Side-chain swaps in a minibinder against a Sesamum Gag-pol polyprotein

The target was the Gag-pol polyprotein from Sesamum, possibly a single domain of it.

Target sequence: MAEPISVAIPITPKVDFTDLPKKFSGQFFKRWQQRMKIWLTMKGLLTVIQVIRPEPTDTNPRTAEIEQWTEKDQIGRGAILSALSGTLFDVYCADSYTAKSLWDELA

Starting binder sequence: SIELVESMIKFTRLYIQVIRDKIKKLGAEEKFSKEVDKIEDRLKKLEKLFKNNKSEKSLKKQVAEAKKLEDQLDEILDKLN

Co-folded model of the target and the binder:
Amino acid sequence: MAEPISVAIPITPKVDFTDLPKKFSGQFFKRWQQRMKIWLTMKGLLTVIQVIRPEPTDTNPRTAEIEQWTEKDQIGRGAILSALSGTLFDVYCADSYTAKSLWDELA
Amino acid sequence: SIELVESMIKFTRLYIQVIRDKIKKLGAEEKFSKEVDKIEDRLKKLEKLFKNNKSEKSLKKQVAEAKKLEDQLDEILDKLN
């Protein structure tokens, strides 16, 4: 049974979601949490749940860092949302959540 | 598919490493290390099978085996938490 839920944005993703962990359905949260971390690690995306958006300074705009962060954040957020079911997806699909804020709120 | 099994094998190997790290942090080697060693041995056999046989029928069995290993790691993780 492979039912990957497409991310809400129709894109050609750099990351394939067909191997996402089973959706979290309210049971065994710690298992799901660990499996999701492993999946993010495998895809080079673990930092999206660890690090906030870089803050520029007057002397360092950090444009490349912010752009890279933003791309990974969008992919990671999409992956986490795609691994949620039911009302959790509805609660957290708002654009105001980053991957990290979504993850921290679930925890 | 070939890509799915490859991904599941990589996932399972990372999961074993996570479990071994947790076992070491908790000092629980005597209780859990032999069970994890058996799971890793089965993964090594699965890795060899994947290298040698990529027929659709074999790949379906390989997916089933990988799922069994992941379920066993889940159970160990529950005991460590």
């Amino acid at each position: 049974m492979a039912e990957p839920i497409s991310v809400a944005i129709p894109i050609t993703p750099k990351v394939d979601f067909t191997d996402l962990p089973k959706k979290f359905s309210g049971q065994f949260f710690k298992r799901w949490q660990q499996r999701m971390k492993i999946w993010l690690t495998m895809k080079g995306l673990l930092t999206v749940i660890q690090v906030i958006r870089p803050e520029p300074t007057d002397t360092n705009p950090r444009t490349a860092e912010i752009e890279q962060w933003t791309e990974k954040d969008q992919i990671g957020r999409g992956a986490i949302l795609s691994a949620l079911s039911g009302t959790l997806f509805d609660v957290y699909c708002a654009d105001s959540y980053t991957a990290k804020s979504l993850w921290d709120e679930l925890a | 598919s070939i890509e799915l099994v490859e991904s599941m094998i990589k996932f399972t190997r990372l999961y074993i490493q996570v479990i071994r790290d947790k076992i070491k942090k908790l000092g629980a080697e005597e209780k859990f290390s032999k069970e994890v060693d058996k799971i890793e041995d089965r993964l090594k056999k699965l890795e060899k099978l994947f290298k040698n046989n990529k027929s659709e029928k074999s790949l379906k069995k390989q997916v089933a085996e990988a799922k069994k290993l992941e379920d066993q790691l889940d159970e160990i993780l529950d005991k460590l938490n």

All structures and outcomes described here were predicted by computation, and none was measured.

The first candidate carried M8Q in binder helix 1, where Met8 had no steady contact with the target. Computed binding went up, making this the running best. Gln8 made no steady contact either, so the contacts did not explain the gain.

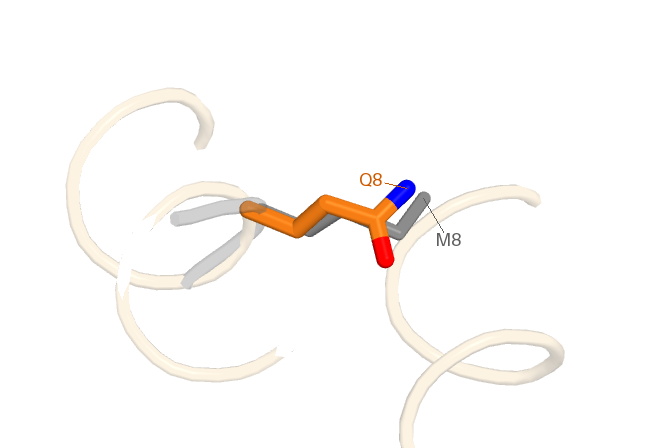
M8Q is shown with the old side chain gray and the new one orange; target residues, blue in close-ups, are here too distant to be drawn. These views use one predicted model apiece and draw its polar contacts as dashes; the text counts only contacts that most of the models share.

In helix 3, E70Q replaced a glutamate that formed a salt bridge with target Arg35. Computed binding rose, and the swap was kept. Gln70 hydrogen-bonded to the same arginine through both side chain and backbone. Binder Asp71 and Asp74 already paired with it, so a neutral partner may have eased the crowding of negative charge.

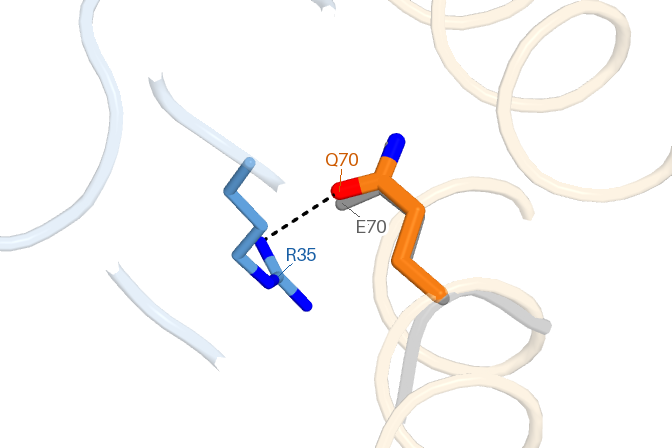
E70Q is shown with target Arg35.

D74Y exchanged an aspartate that lay against target Arg31 and paired with Arg35. Computed binding went down sharply. The binder could not be placed with confidence, plausibly because a bulky, uncharged ring was a poor substitute for a compact acid beside these arginines.

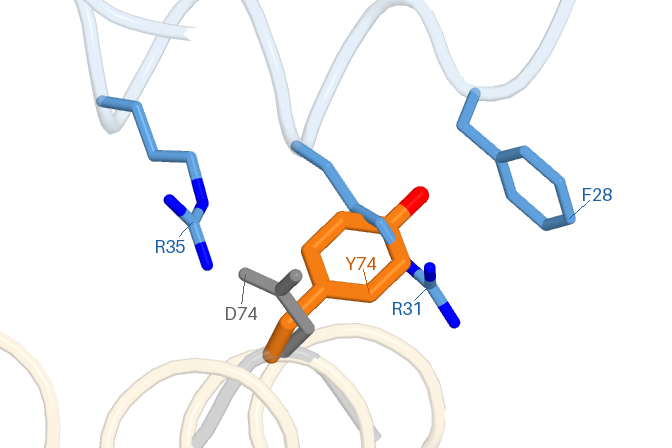
D74Y is overlaid on the earlier pose with target Phe28, Arg31 and Arg35.

F11Y added a hydroxyl to binder Phe11, which nestled among target Arg35, Ile38, Trp39 and Met42. The result was a large fall in computed binding. Tyr11 kept those neighbours and hydrogen-bonded to the Arg35 backbone, while binder Asp74 gained packing against that arginine and Gln70 lost a hydrogen bond to it. The new bond may not have repaid the cost of burying a polar group in a largely nonpolar site.

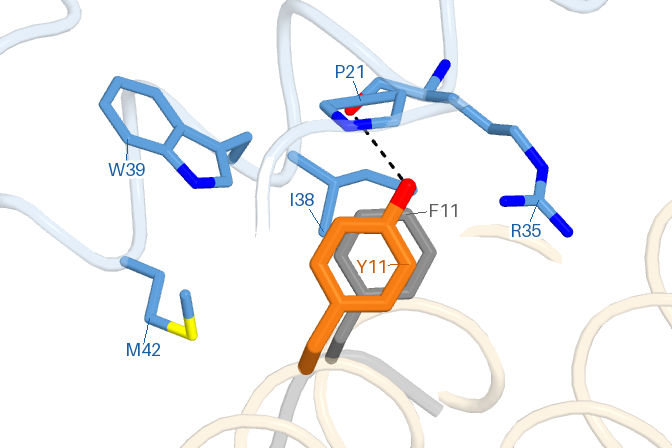
F11Y is shown amid target Pro21, Arg35, Ile38, Trp39 and Met42.

The next candidate, Q70D+D74S+L77I, altered binder Gln70 and Asp74, both partners of target Arg35, and Leu77, which rested on target Gln34. Computed binding dropped steeply, and no reliable pose emerged. Losing the Asp74 salt bridge was a plausible cause, although the swaps were not separated.

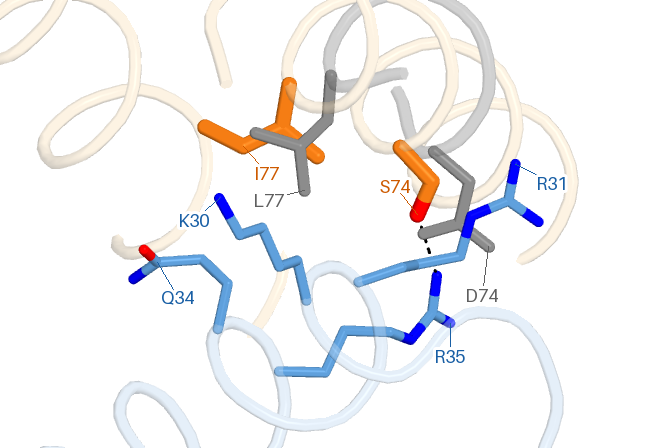
D74S and L77I appear with target Lys30, Arg31, Gln34 and Arg35.

F11P put proline in place of the ring that contacted target Arg35, Ile38, Trp39 and Met42. Computed binding went far down, leaving the complex uncertain. Proline lacks both an aromatic surface and a backbone amide hydrogen, so it probably removed packing and disturbed helix 1.

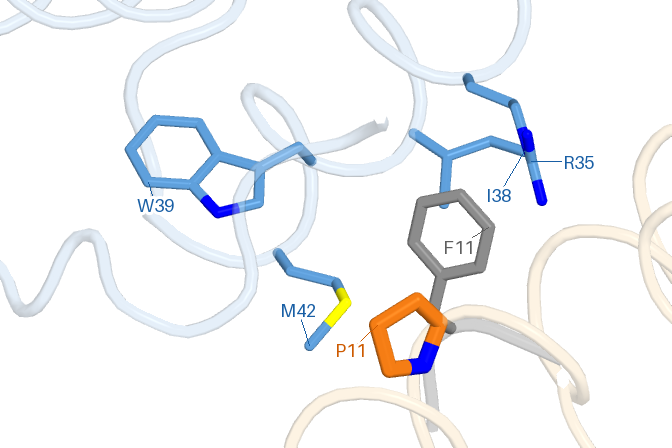
F11P is shown with target Arg35, Ile38, Trp39 and Met42.

S7E+D74E+L77V changed a serine hydrogen-bonded to target Asp19, the aspartate beside target Arg31 and Arg35, and the leucine on target Gln34. A large drop in computed binding followed, with no dependable placement. Binder Glu7 may have repelled target Asp19, and the longer Glu74 may have misplaced its charge, but neither effect was isolated.

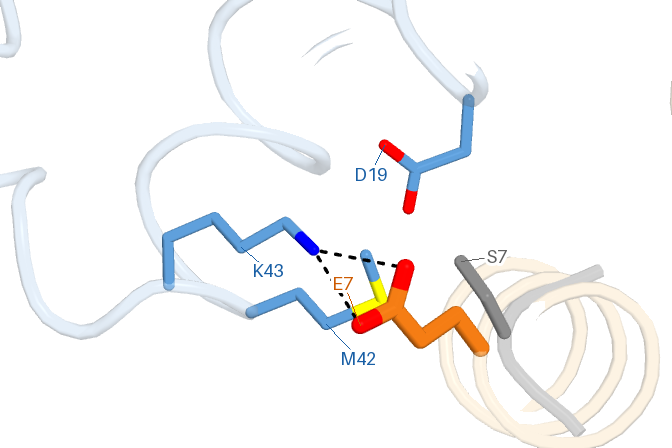
S7E is shown with target Asp19, Met42 and Lys43.

K10L+L14R+K61A+L77F spanned helices 1 and 3. Binder Lys10 had grazed target Met42, Leu14 had touched target Ile38 and Met42, Leu77 had met target Gln34, and Lys61 had no steady partner. Computed binding went up, and this candidate became the running best. Leu10 settled against target Met42, Arg14 retained the leucine's contacts, and Phe77 spread across target Lys30, Arg31 and Gln34. Binder Asp71 also gained a salt bridge to target Lys22. Broader nonpolar packing probably helped, though no single swap could be credited.

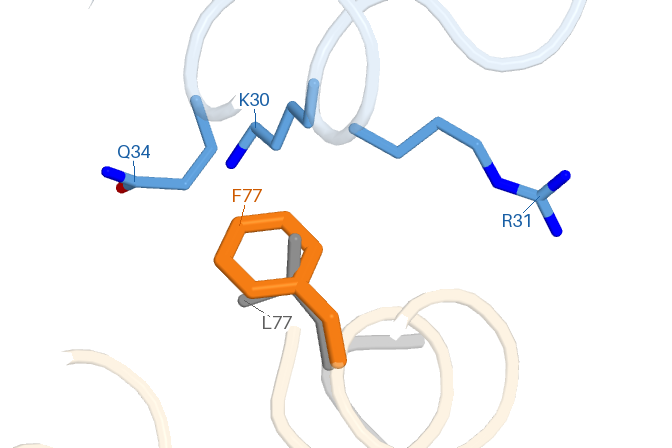
L77F appears beside target Lys30, Arg31 and Gln34.

L10Q+F11Q+F77Y added polarity at the leucine on target Met42, the phenylalanine at the target's Ile38 and Trp39 patch, and the phenylalanine over target Lys30, Arg31 and Gln34. Computed binding fell heavily, and the pose could not be trusted. Given the earlier swaps at position 11, loss of that ring was the likeliest contributor.

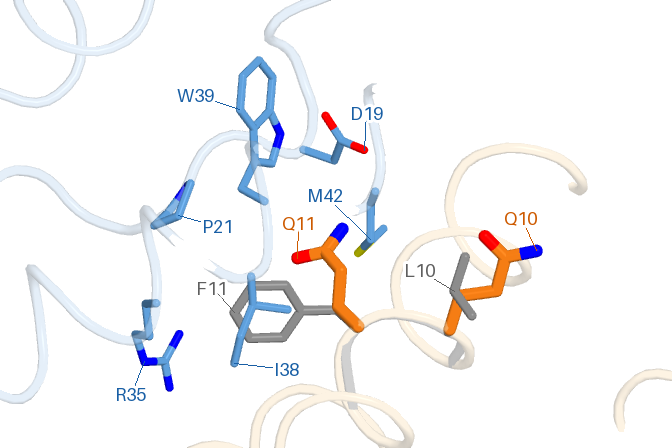
F11Q and L10Q are overlaid on the earlier pose with target Asp19, Pro21, Arg35, Ile38, Trp39 and Met42.

E3K reversed the charge of a helix 1 residue with no lasting target contact. Computed binding stayed about level, and the swap was not kept. Lys3 also found no partner, which probably explained the indifference.

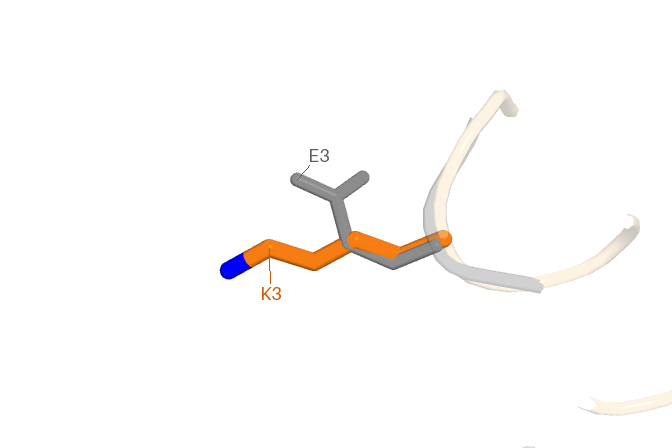
E3K is shown with no target residue near enough to draw.

L10Q+R14M+Q72M replaced binder Leu10 on target Met42, Arg14 on target Ile38 and Met42, and the noncontacting Gln72. With computed binding essentially unchanged, the running best stood. Gln10 still touched target Met42 and Met14 additionally reached target Thr41, but binder Asp71 lost its bridge to target Lys22. Positions 10 and 14 seemed to accept varied side chains offering a hydrocarbon stretch, although gains and losses could have cancelled.

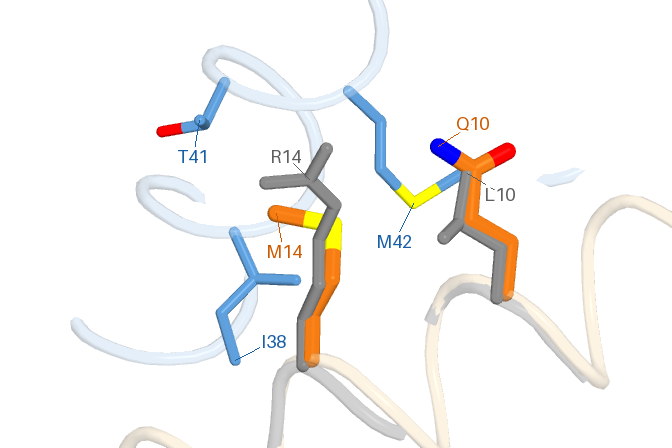
R14M and L10Q are shown with target Ile38, Thr41 and Met42.

K67L+E75P+K79Q changed helix 3 residues that had no steady target contacts. Computed binding rose, and all were carried forward. The new residues also stayed off the target, while binder Tyr15 gained packing on target Arg35. A subtle shift of the helices was possible, but the contacts offered no direct explanation, and proline usually destabilizes a helix.

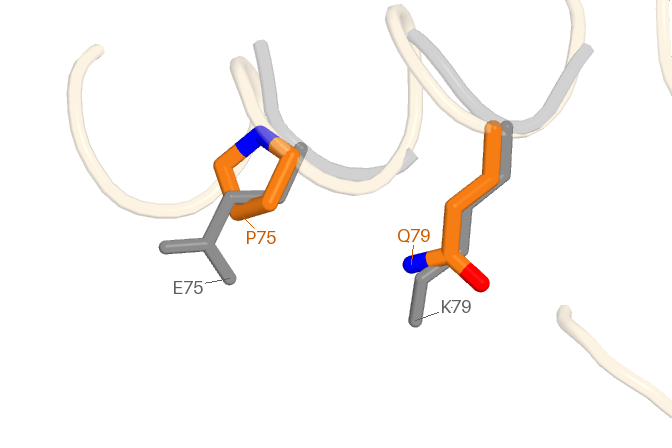
E75P and K79Q are shown with no target residue in drawing range.

I19V shortened a helix 1 side chain that did not consistently touch the target. Computed binding held steady, so Ile19 was retained. Val19 likewise made no contact, and the slightly smaller side chain appeared to be tolerated.

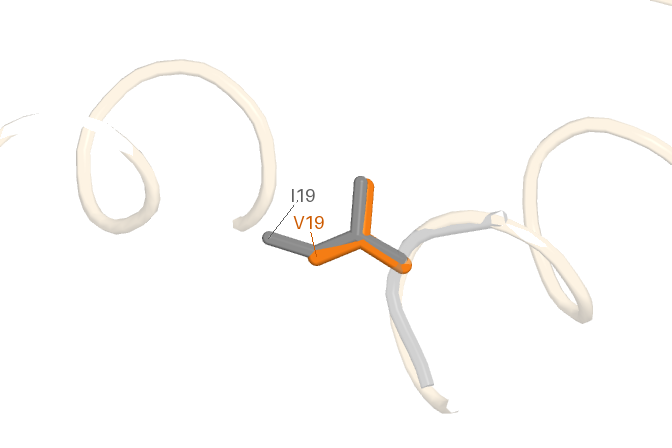
I19V is shown with no target residue close enough to include.

L10Y+Q70Y+D74E altered the leucine on target Met42, the glutamine with a backbone hydrogen bond to target Arg35, and the aspartate now bridging target Arg31 and Arg35. Computed binding went down greatly, and no credible pose was found. The tyrosines may have crowded the interface, but every candidate lacking Asp74 had fared similarly, suggesting that its length mattered as well as its charge.

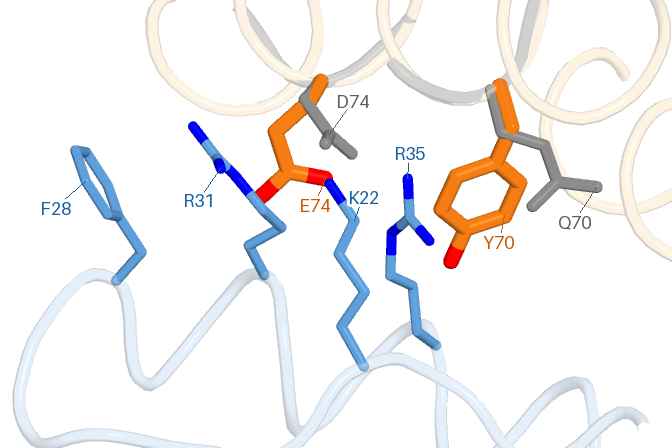
D74E and Q70Y are overlaid on the earlier pose with target Lys22, Phe28, Arg31 and Arg35.

F11I substituted a branched aliphatic side chain for the ring then touching target Pro21, Arg35, Ile38, Trp39 and Met42. Computed binding went down. Ile11 reached only target Asp19 and Met42; binder Val18 lost target Ile38, while binder Leu4 picked up target Thr18. Hydrophobicity alone apparently could not replace the ring's size and shape.

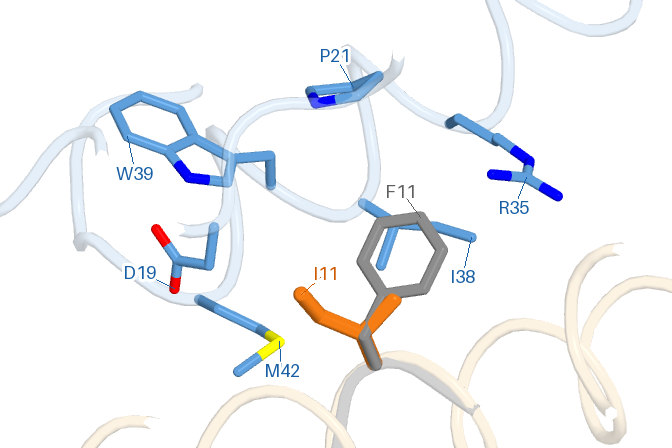
F11I appears with target Asp19, Pro21, Arg35, Ile38, Trp39 and Met42.

L4V+Q8K+Y15W+N81S changed binder Leu4, which lay on target Asp19, and Gln8, which brushed it, along with Tyr15 on target Arg35 and Ile38 and Asn81, whose backbone hydrogen-bonded to target Lys30. Computed binding fell sharply. Val4 lost contact, Lys8 and Ser81 only skimmed the target, and Trp15 extended to target Arg31 and Gln34. Binder Gln70 regained a hydrogen bond to target Arg35, but Phe11 lost target Trp39 and Asp71 lost its bridges to target Lys22 and Arg35. The larger ring may have displaced more valuable contacts, though it was not tested alone.

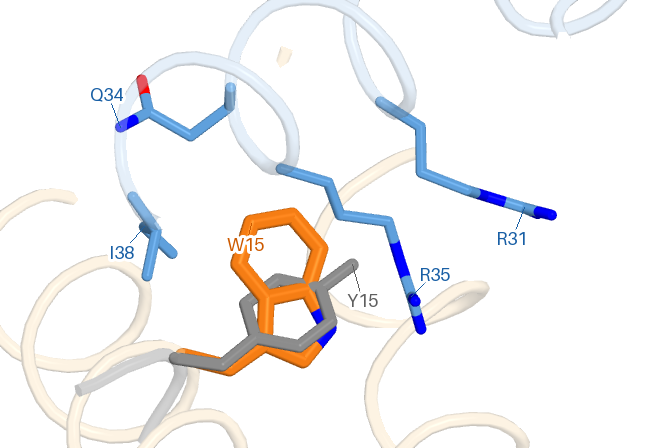
Y15W is shown with target Arg31, Gln34, Arg35 and Ile38.

E56P replaced a glutamate early in helix 3 that had no steady target partner. Computed binding barely moved, and the running best remained. Pro56 also stayed clear of the target and was probably tolerated because proline fits near the start of a helix.

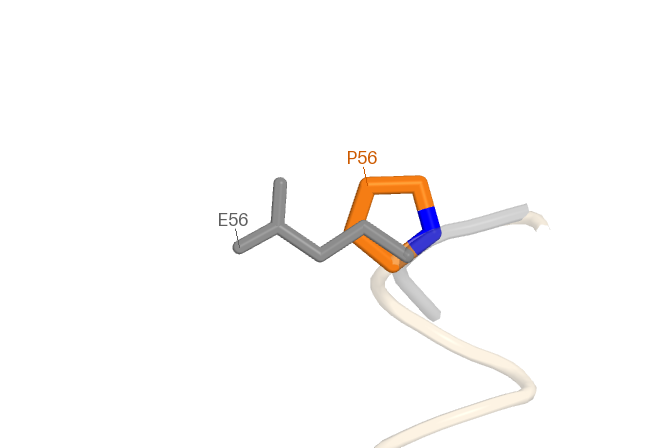
E56P is shown with no target residue nearby to draw.

The overall best design carried M8Q+K10L+L14R+K61A+K67L+E70Q+E75P+L77F+K79Q. Its computed binding was far above that of the start, and its interface was predicted with confidence.

Final binder sequence: SIELVESQILFTRRYIQVIRDKIKKLGAEEKFSKEVDKIEDRLKKLEKLFKNNKSEKSLKAQVAEALKLQDQLDPIFDQLN

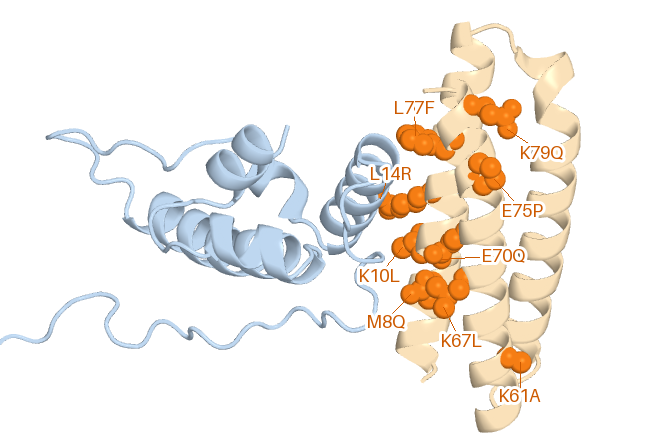
The final complex is shown with the target pale blue, the binder pale orange and the side chains that differ from the start as orange spheres.

Overall, the predictions favored a binder that covered the target's nonpolar patch with helix 1 and met its basic residues with helix 3. On helix 1, Phe11 outperformed every replacement tried against target Pro21, Arg35, Ile38, Trp39 and Met42. Binder Tyr15 and Val18 added packing on target Ile38, positions 10 and 14 accepted several side chains able to lie on target Met42, and the small Ser7 hydrogen-bonded to target Asp19.

On helix 3, the favored arrangement placed Asp71, Asp74 and Asp78 against target Lys22, Arg31 and Arg35, with neutral Gln70 alongside. Binder Phe77, introduced with other swaps, covered target Lys30, Arg31 and Gln34. The predictions most clearly disfavored making position 11 polar, smaller or helix-breaking, and replacing Asp74. On the weaker evidence of combined swaps, they also argued against glutamate at position 7 or 74 and tryptophan at position 15.